Client: An arginine on my target, a MarR family DNA-binding transcriptional regulator from Actinomycetes, faces an acidic cluster on my helical minibinder. How do swaps there and elsewhere in the binder fare?

Target: MTNDPAPPDRVPSSTAASGGPISDSLVRVTRLHIMRIRQLLQGLGLHPGHELLLMHLWDAGPQRQADLAAVFDTDSASMSRTVQRVERAGFVRRRPDPNDGRVALVESTPAGLALRDRIERLWTELENDTVGELSPAKQRELLRGLQSLEASLSKAITAHNALAPPTIGTDHEPRPG

Starting binder: SRRRRRRRRIRRLARRLYRELLRRARRNGVSPAFARLLYRIMLSVLEAAEDDEEIEDSALFVRYLIKRFFRR

Folding the sequences together gives this model.
Amino acid sequence: MTNDPAPPDRVPSSTAASGGPISDSLVRVTRLHIMRIRQLLQGLGLHPGHELLLMHLWDAGPQRQADLAAVFDTDSASMSRTVQRVERAGFVRRRPDPNDGRVALVESTPAGLALRDRIERLWTELENDTVGELSPAKQRELLRGLQSLEASLSKAITAHNALAPPTIGTDHEPRPG
Amino acid sequence: SRRRRRRRRIRRLARRLYRELLRRARRNGVSPAFARLLYRIMLSVLEAAEDDEEIEDSALFVRYLIKRFFRR
């Protein structure tokens, strides 16, 4: 039942579907894992991204809004609106930097700090949703398998980088002539 | 029409993020096929959003995933 035309094909999963069941499974598990994170955050009244802002502030302490924009690789207007939304929820506040009153510092409120335990339980619940039906022995076996995959892929990437020169843009570099 | 506008916004945002994804993949020696898999995940996150505010916040989450995936 579709109310709008479907977008053009999303990038097909041809690499995973045609070449290997492990690769296909990794893609599907990653998508489901992230979707579950969104659901759990929704239960706390948070959008994806809000938890990242809070976790960063807990680790780093008060931050200039411009520095947050750089950390999250986004423009200042977008960061300002996200900060404002989290501030309206009561979890962060903005105040003038004592060293330069034109600069805003963003910091976690006591209510935002209190979310720390709830967000930690969120990660525990996610872990349980992911592997809780497996015995502890099966969970350890799975973790070792995943670590082995990580090592193999890291090795392959390192070998490729050692053999291939960096790609550079050629459109803006004239040839010597 | 609100739903249609949202889908258009999501696609436009996803294309910009995909270009950044490809630049980072090239810089880190990661195959374009893997970059396409990350694009599928990125789209799924953005398409799950229920309103424009969530789209914007989810883009922050997607940028974090891209940055975390590529150490440089």
């Amino acid at each position: 039942m579709t109310n709008d035309p479907a977008p053009p094909d999303r990038v097909p999963s041809s690499t995973a579907a045609s070449g290997g069941p492990i690769s296909d499974s990794l893609v599907r598990v990653t998508r489901l894992h992230i979707m579950r994170i969104r659901q759990l955050l929704q239960g706390l009244g948070l959008h994806p991204g809000h938890e990242l802002l809070l976790m960063h502030l807990w680790d780093a302490g008060p931050q200039r809004q411009a520095d947050l924009a750089a950390v999250f690789d986004t423009d200042s207007a977008s960061m300002s609106r996200t900060v404002q939304r989290v501030e309206r929820a009561g979890f962060v506040r903005r105040r003038p930097d004592p060293n330069d009153g034109r600069v805003a510092l963003v910091e976690s409120t006591p209510a935002g700090l209190a979310l720390r335990d709830r967000i930690e339980r969120l990660w525990t619940e996610l872990e349980n949703d992911t592997v809780g039906e497996l015995s502890p022995a099966k969970q350890r076996e799975l973790l070792r398998g995943l670590q082995s995959l990580e090592a193999s892929l890291s090795k392959a990437i390192t070998a490729h980088n050692a053999l291939a020169p960096p790609t550079i843009g050629t459109d803006h570099e004239p040839r010597p002539g | 029409s609100r739903r249609r506008r949202r889908r258009r916004r999501i696609r436009r945002l996803a294309r910009r993020l995909y270009r950044e994804l490809l630049r980072r993949a090239r810089r880190n020696g990661v195959s374009p096929a893997f970059a396409r898999l990350l694009y599928r995940i990125m789209l799924s996150v953005l398409e799950a959003a229920e309103d424009d505010e969530e789209i914007e916040d989810s883009a922050l989450f997607v940028r974090y995933l891209i940055k975390r995936f590529f150490r440089r």

Consultant: That arginine is the target's Arg85. Every structure and outcome here is a model's prediction, plausible but unmeasured. I compare each variant with the working design, the best one so far.

Client: What about phenylalanine in place of Arg36 and arginine in place of Glu56?

Consultant: That variant is predicted to bind far worse, and the model cannot place it reliably. Arg36 has no lasting target contact, but Glu56, on helix 3, forms salt bridges with the target's Arg81 and Arg85. Reversing its charge probably brings repulsion, though both swaps could contribute.

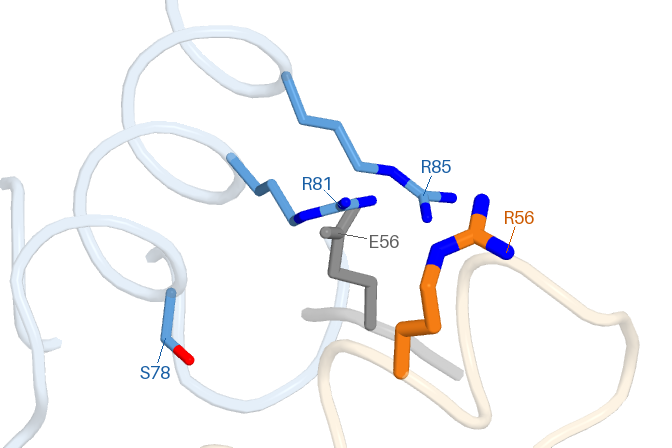
Arginine in place of Glu56 near the target's Ser78, Arg81 and Arg85, with the old side chain gray, the new orange and target residues blue. The close-ups each come from a single predicted structure, whose polar contacts are dashed; the discussion ignores those that don't recur across predictions.

Client: And phenylalanine in place of Tyr39, aspartate in place of both Glu53 and Glu56, and serine in place of Arg63?

Consultant: It is a poorer predicted binder, with no dependable pose. The acids keep their charge but shorten, so Asp56 might struggle to reach the target's arginines. With Tyr39 and Arg63 also changed, the cause stays open.

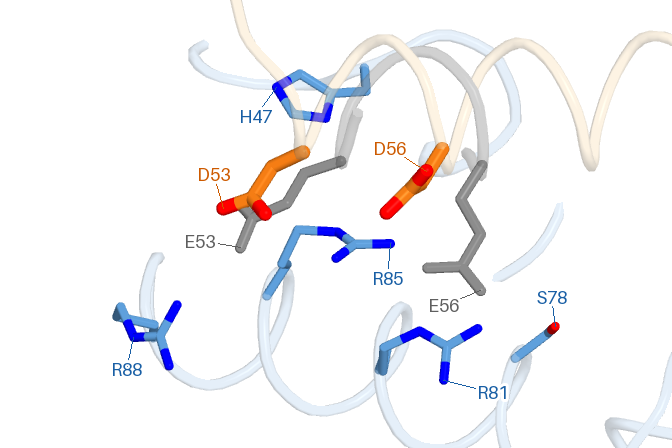
Aspartate in place of Glu53 and Glu56, near the target's Arg81, Arg85 and Arg88.

Client: Glutamine in place of Glu53, with aspartate in place of Leu65?

Consultant: Binding is much less likely, by the model, and the placement is uncertain. Glutamine cannot keep Glu53's salt bridge to the target's Arg88. Leu65 only grazes the target, but a charge there might unsettle the binder's fold.

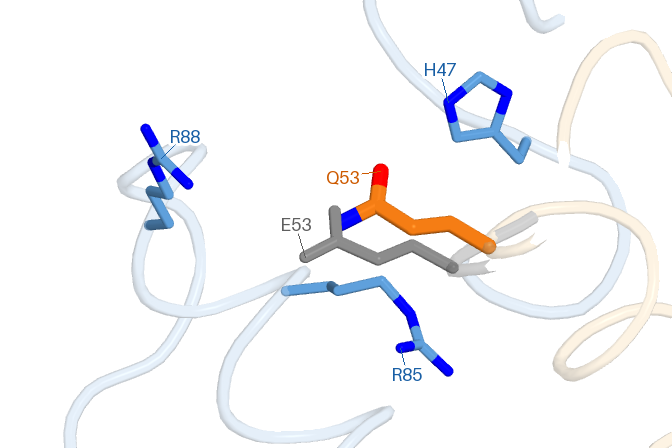
Glutamine in place of Glu53, near the target's Arg85 and Arg88.

Client: Lysine in place of Glu20, with alanine in place of Leu37?

Consultant: This is predicted to bind better and becomes the working design. Glu20, on helix 1, sits near the like-charged Asp73 of the target, while lysine forms a salt bridge with it, a plausible source of the gain. Ala37, on helix 2, still touches the target's Val27. The pose also shifts, ending the binder's close approach of Arg40 to the target's positive Arg31.

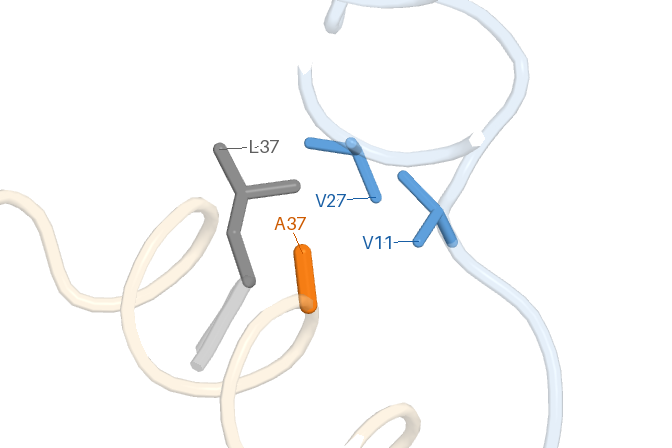
Alanine in place of Leu37, near the target's Val11 and Val27.

Client: Arginine in place of Leu22 and serine in place of Arg63?

Consultant: The pair makes a better predicted binder, so both are kept. Arg63 lies against the target's Asp73 and Thr74, whereas the small serine hydrogen-bonds to the backbone of its Phe72 and Asp73. That suggests a closer fit to this loop. Position 22 stays out of steady contact, although an indirect effect is possible.

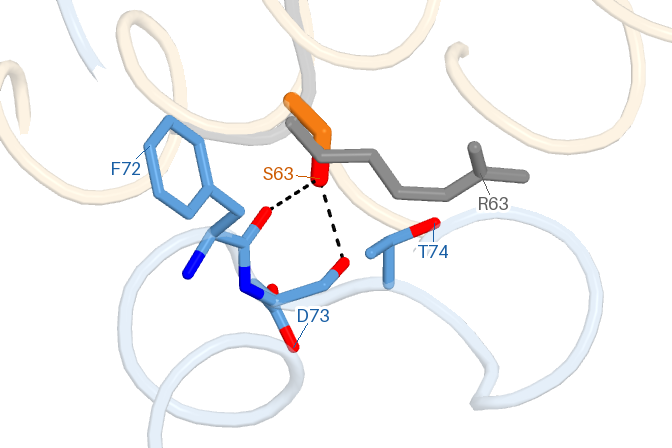
Serine in place of Arg63, beside the target's Phe72, Asp73 and Thr74.

Client: Leucine in place of both Ala33 and Lys67?

Consultant: The model makes this much less likely to bind. Leu33 gains contact with the target's Ala17, but Leu67 loses the lysine's hydrogen bond to the target's Ala70 backbone. Leaving a hydrocarbon side chain against the target's charged Asp73 may also cost something.

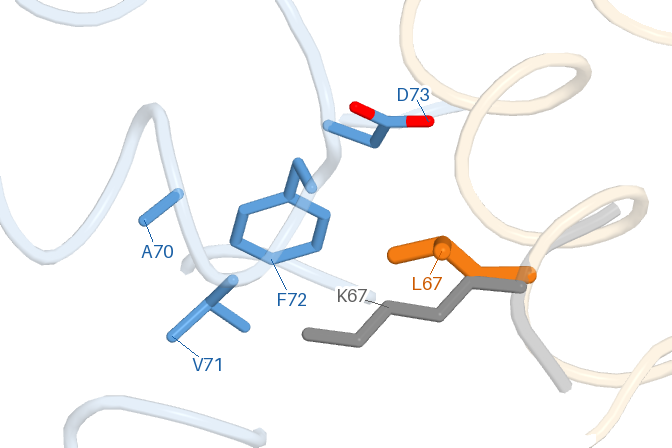
Leucine in place of Lys67, near the target's Ala70 and Asp73.

Client: Isoleucine in place of Ala33 and methionine in place of Glu53?

Consultant: It is predicted to bind far worse, without a trustworthy pose. Ala33 has no regular target contact, while Glu53 rests against the target's Arg85. Removing negative charge there is a reasonable suspect, but isoleucine could also disturb helix 2.

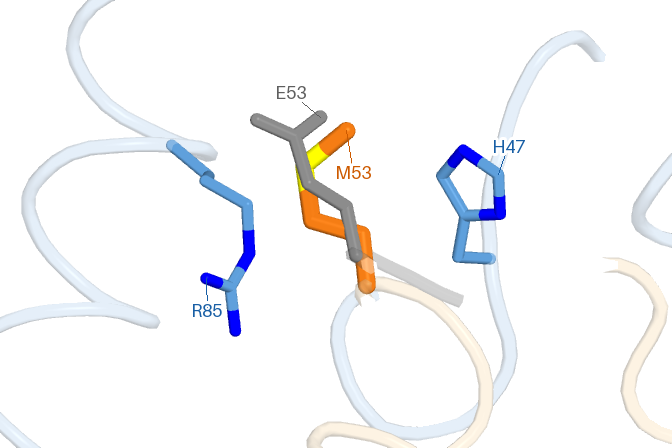
Methionine in place of Glu53, near the target's His47 and Arg85.

Client: Arginine in place of both Lys20 and Asp57, tryptophan in place of Glu53, and tyrosine in place of Glu56?

Consultant: This is a far poorer predicted binder, and no reliable complex emerges. Asp57 hydrogen-bonds to the target's His47, His50 and Thr82 and pairs with its Arg85. The variant replaces that acid and its neighbors with bulky or positive groups, probably spoiling both shape and charge. Arg20's share is unknown.

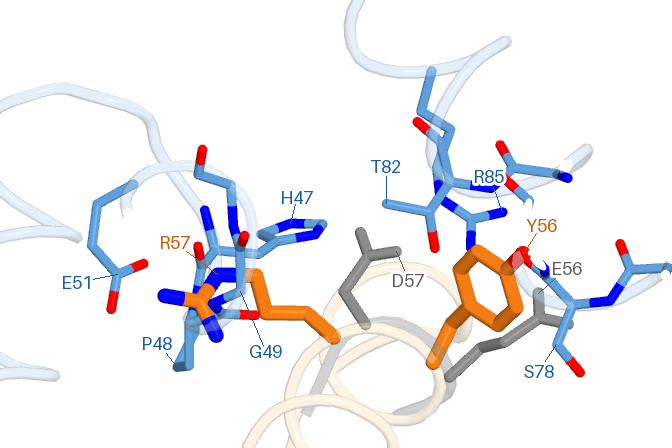
Arginine in place of Asp57 and tyrosine in place of Glu56, laid onto the earlier design's pose near the target's His47, His50, Arg81 and Arg85.

Client: Phenylalanine in place of Leu60 and threonine in place of Phe61?

Consultant: By the model, binding becomes far less likely. Phe61 covers the target's Ile34, Pro48, Gly49 and Leu52. Threonine adds backbone hydrogen bonds but leaves Ile34 and Leu52, which suggests that nonpolar coverage matters more. The larger Phe60 may also crowd its spot by the target's Phe72.

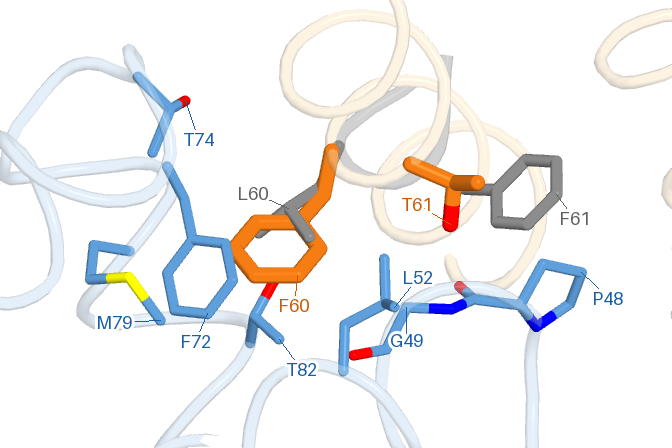
Phenylalanine in place of Leu60 and threonine in place of Phe61, near the target's Pro48, Leu52 and Phe72.

Client: Aspartate in place of Glu50, asparagine in place of Glu53, tyrosine in place of Glu54, and valine in place of Phe61?

Consultant: These together are predicted to bind much worse. Glu54's salt bridge to the target's Arg38 goes, though Asp50 picks one up. Valine covers less than phenylalanine, and position 53 loses its charge. The pose shifts, pulling Asp57 off the target's His47. No single swap can be blamed.

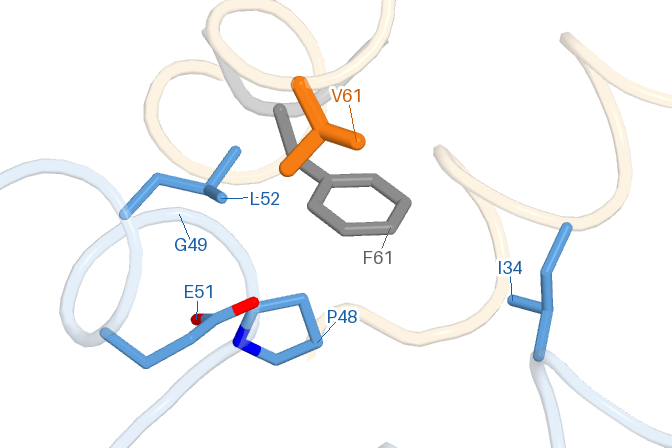
Valine in place of Phe61, near the target's Ile34, Pro48 and Leu52.

Client: Arginine in place of Ala33 and leucine in place of Ala37?

Consultant: Predicted binding is about the same, so the working design stands. Arg33 finds no steady partner, and Leu37 touches the target's Val27, which alanine by now no longer does consistently. Restoring leucine at no apparent cost hints that Lys20 drove the earlier gain.

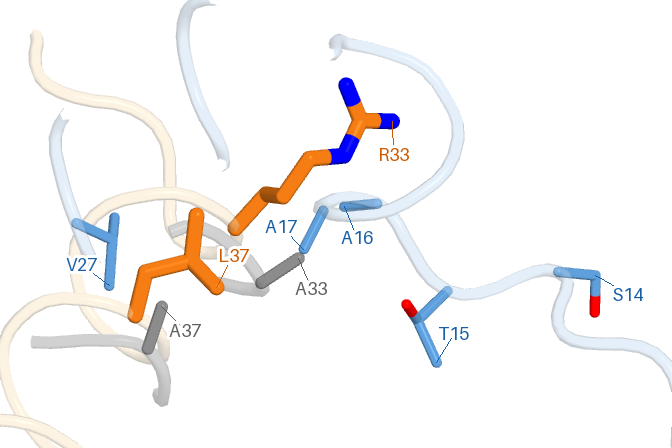
Leucine in place of Ala37 and arginine in place of Ala33, near the target's Ala17 and Val27.

Client: Valine in place of Leu60 and serine in place of Arg71?

Consultant: It is about as likely to bind, by the model, and is not kept. Valine stays against the target's Phe72 while trading its Met79 and Thr82 for Thr74 and Ser78, so a smaller side chain seems tolerated. Serine gives up only Arg71's faint touch on the target's Asn161.

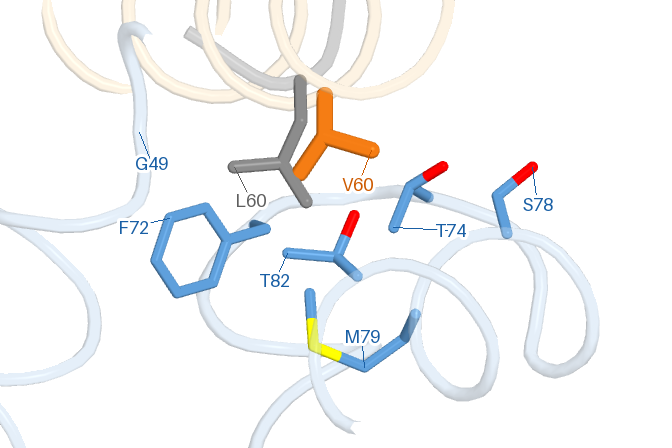
Valine in place of Leu60, near the target's Phe72, Thr74 and Ser78.

Client: Leucine in place of Ser44 and glutamine in place of Glu54?

Consultant: That makes a much poorer predicted binder, with no settled placement. Glutamine cannot form Glu54's salt bridge to the target's Arg38. Ser44 just brushes the target's Arg31 and Met35, where leucine might be too large.

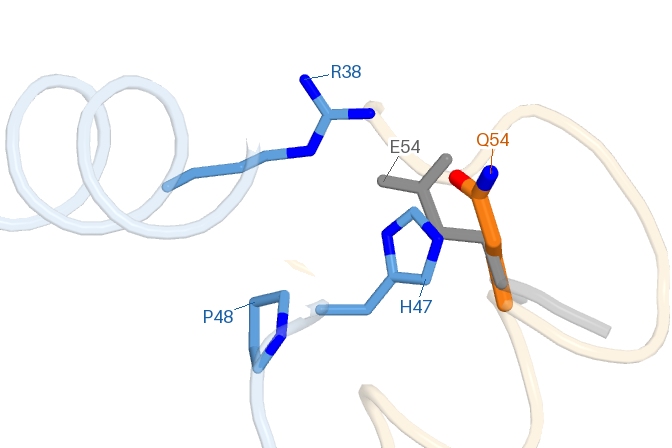
Glutamine in place of Glu54, near the target's Arg38, His47 and Pro48.

Client: Arginine in place of Leu43, aspartate in place of Glu53, valine in place of Leu60, and tyrosine in place of Phe61?

Consultant: This variant is more likely to bind, by the model, and becomes the working design. Asp53 turns simple contact with the target's Arg85 into a salt bridge. Tyr61 keeps a ring over the target's Pro48, Gly49 and Leu52, though it leaves Ile34. Val60 sits as in its earlier variant, and Arg43 makes no lasting contact. The new bridge may help, but nothing isolates it, and Asp53 also appears in an earlier, poorer variant.

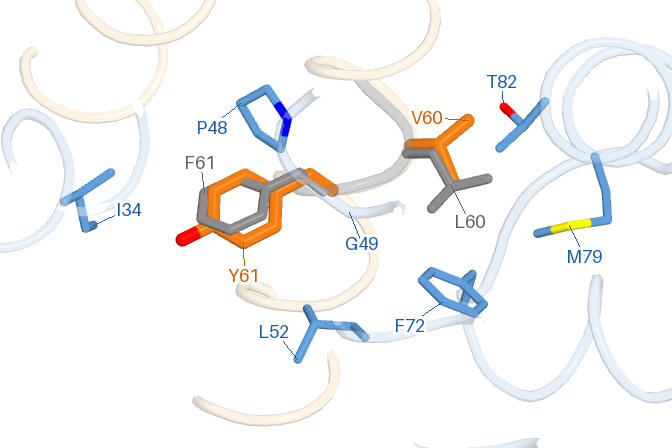
Tyrosine in place of Phe61 and valine in place of Leu60, near the target's Pro48, Leu52 and Phe72.

Client: Phenylalanine in place of Ser44 and asparagine in place of Arg72?

Consultant: It is predicted to bind worse. Phe44 keeps serine's contact with the target's Arg31 and reaches its Met35, but the binder's Val45 loses Met35, so the ring may merely displace a neighbor. Position 72 has no steady contact either way.

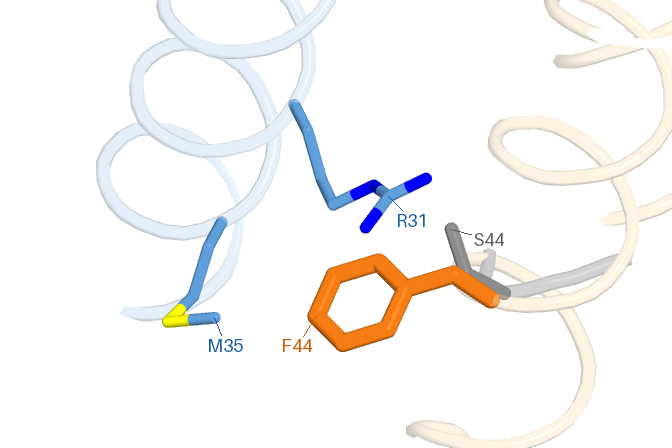
Phenylalanine in place of Ser44, near the target's Arg31 and Met35.

Client: Which design comes out best?

Consultant: The working design carrying Lys20, Arg22, Ala37, Arg43, Asp53, Val60, Tyr61 and Ser63. It is predicted to bind far better than the start, with a confidently modelled interface.

Final binder: SRRRRRRRRIRRLARRLYRKLRRRARRNGVSPAFARALYRIMRSVLEAAEDDDEIEDSAVYVSYLIKRFFRR

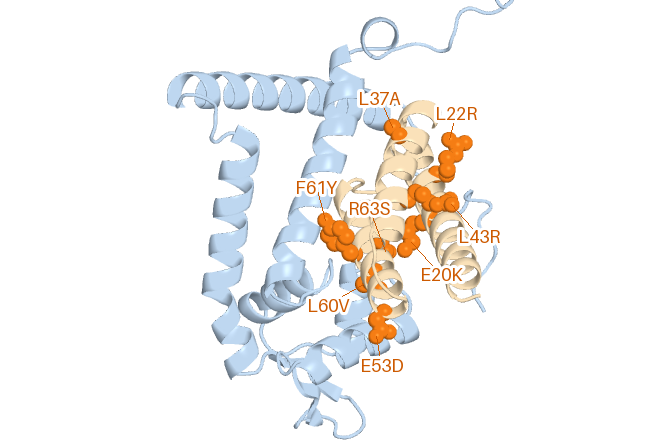
The final complex, with the target pale blue, the binder pale orange and side chains that differ from the start as orange spheres.

Client: So what does this target want?

Consultant: The predictions favor an acidic stretch on helix 3: Asp53, Glu56 and Asp57 around the target's Arg85, and Glu54 facing its Arg38. Beside that, they favor an aromatic ring at 61, a modest nonpolar side chain at 60, and Tyr64 against the target's Leu52, Val71 and Phe72. Around the target's Asp73, they favor positive Lys20, Arg24 and Lys67, with Ser63 bonding to the backbone. On helix 2, Ile41 and Val45 supply nonpolar contact.

Most of this is inferred from combined swaps, but the predictions argue against neutralizing or reversing those acids, shrinking 61, enlarging 44, or placing negative charge beside the target's Asp73.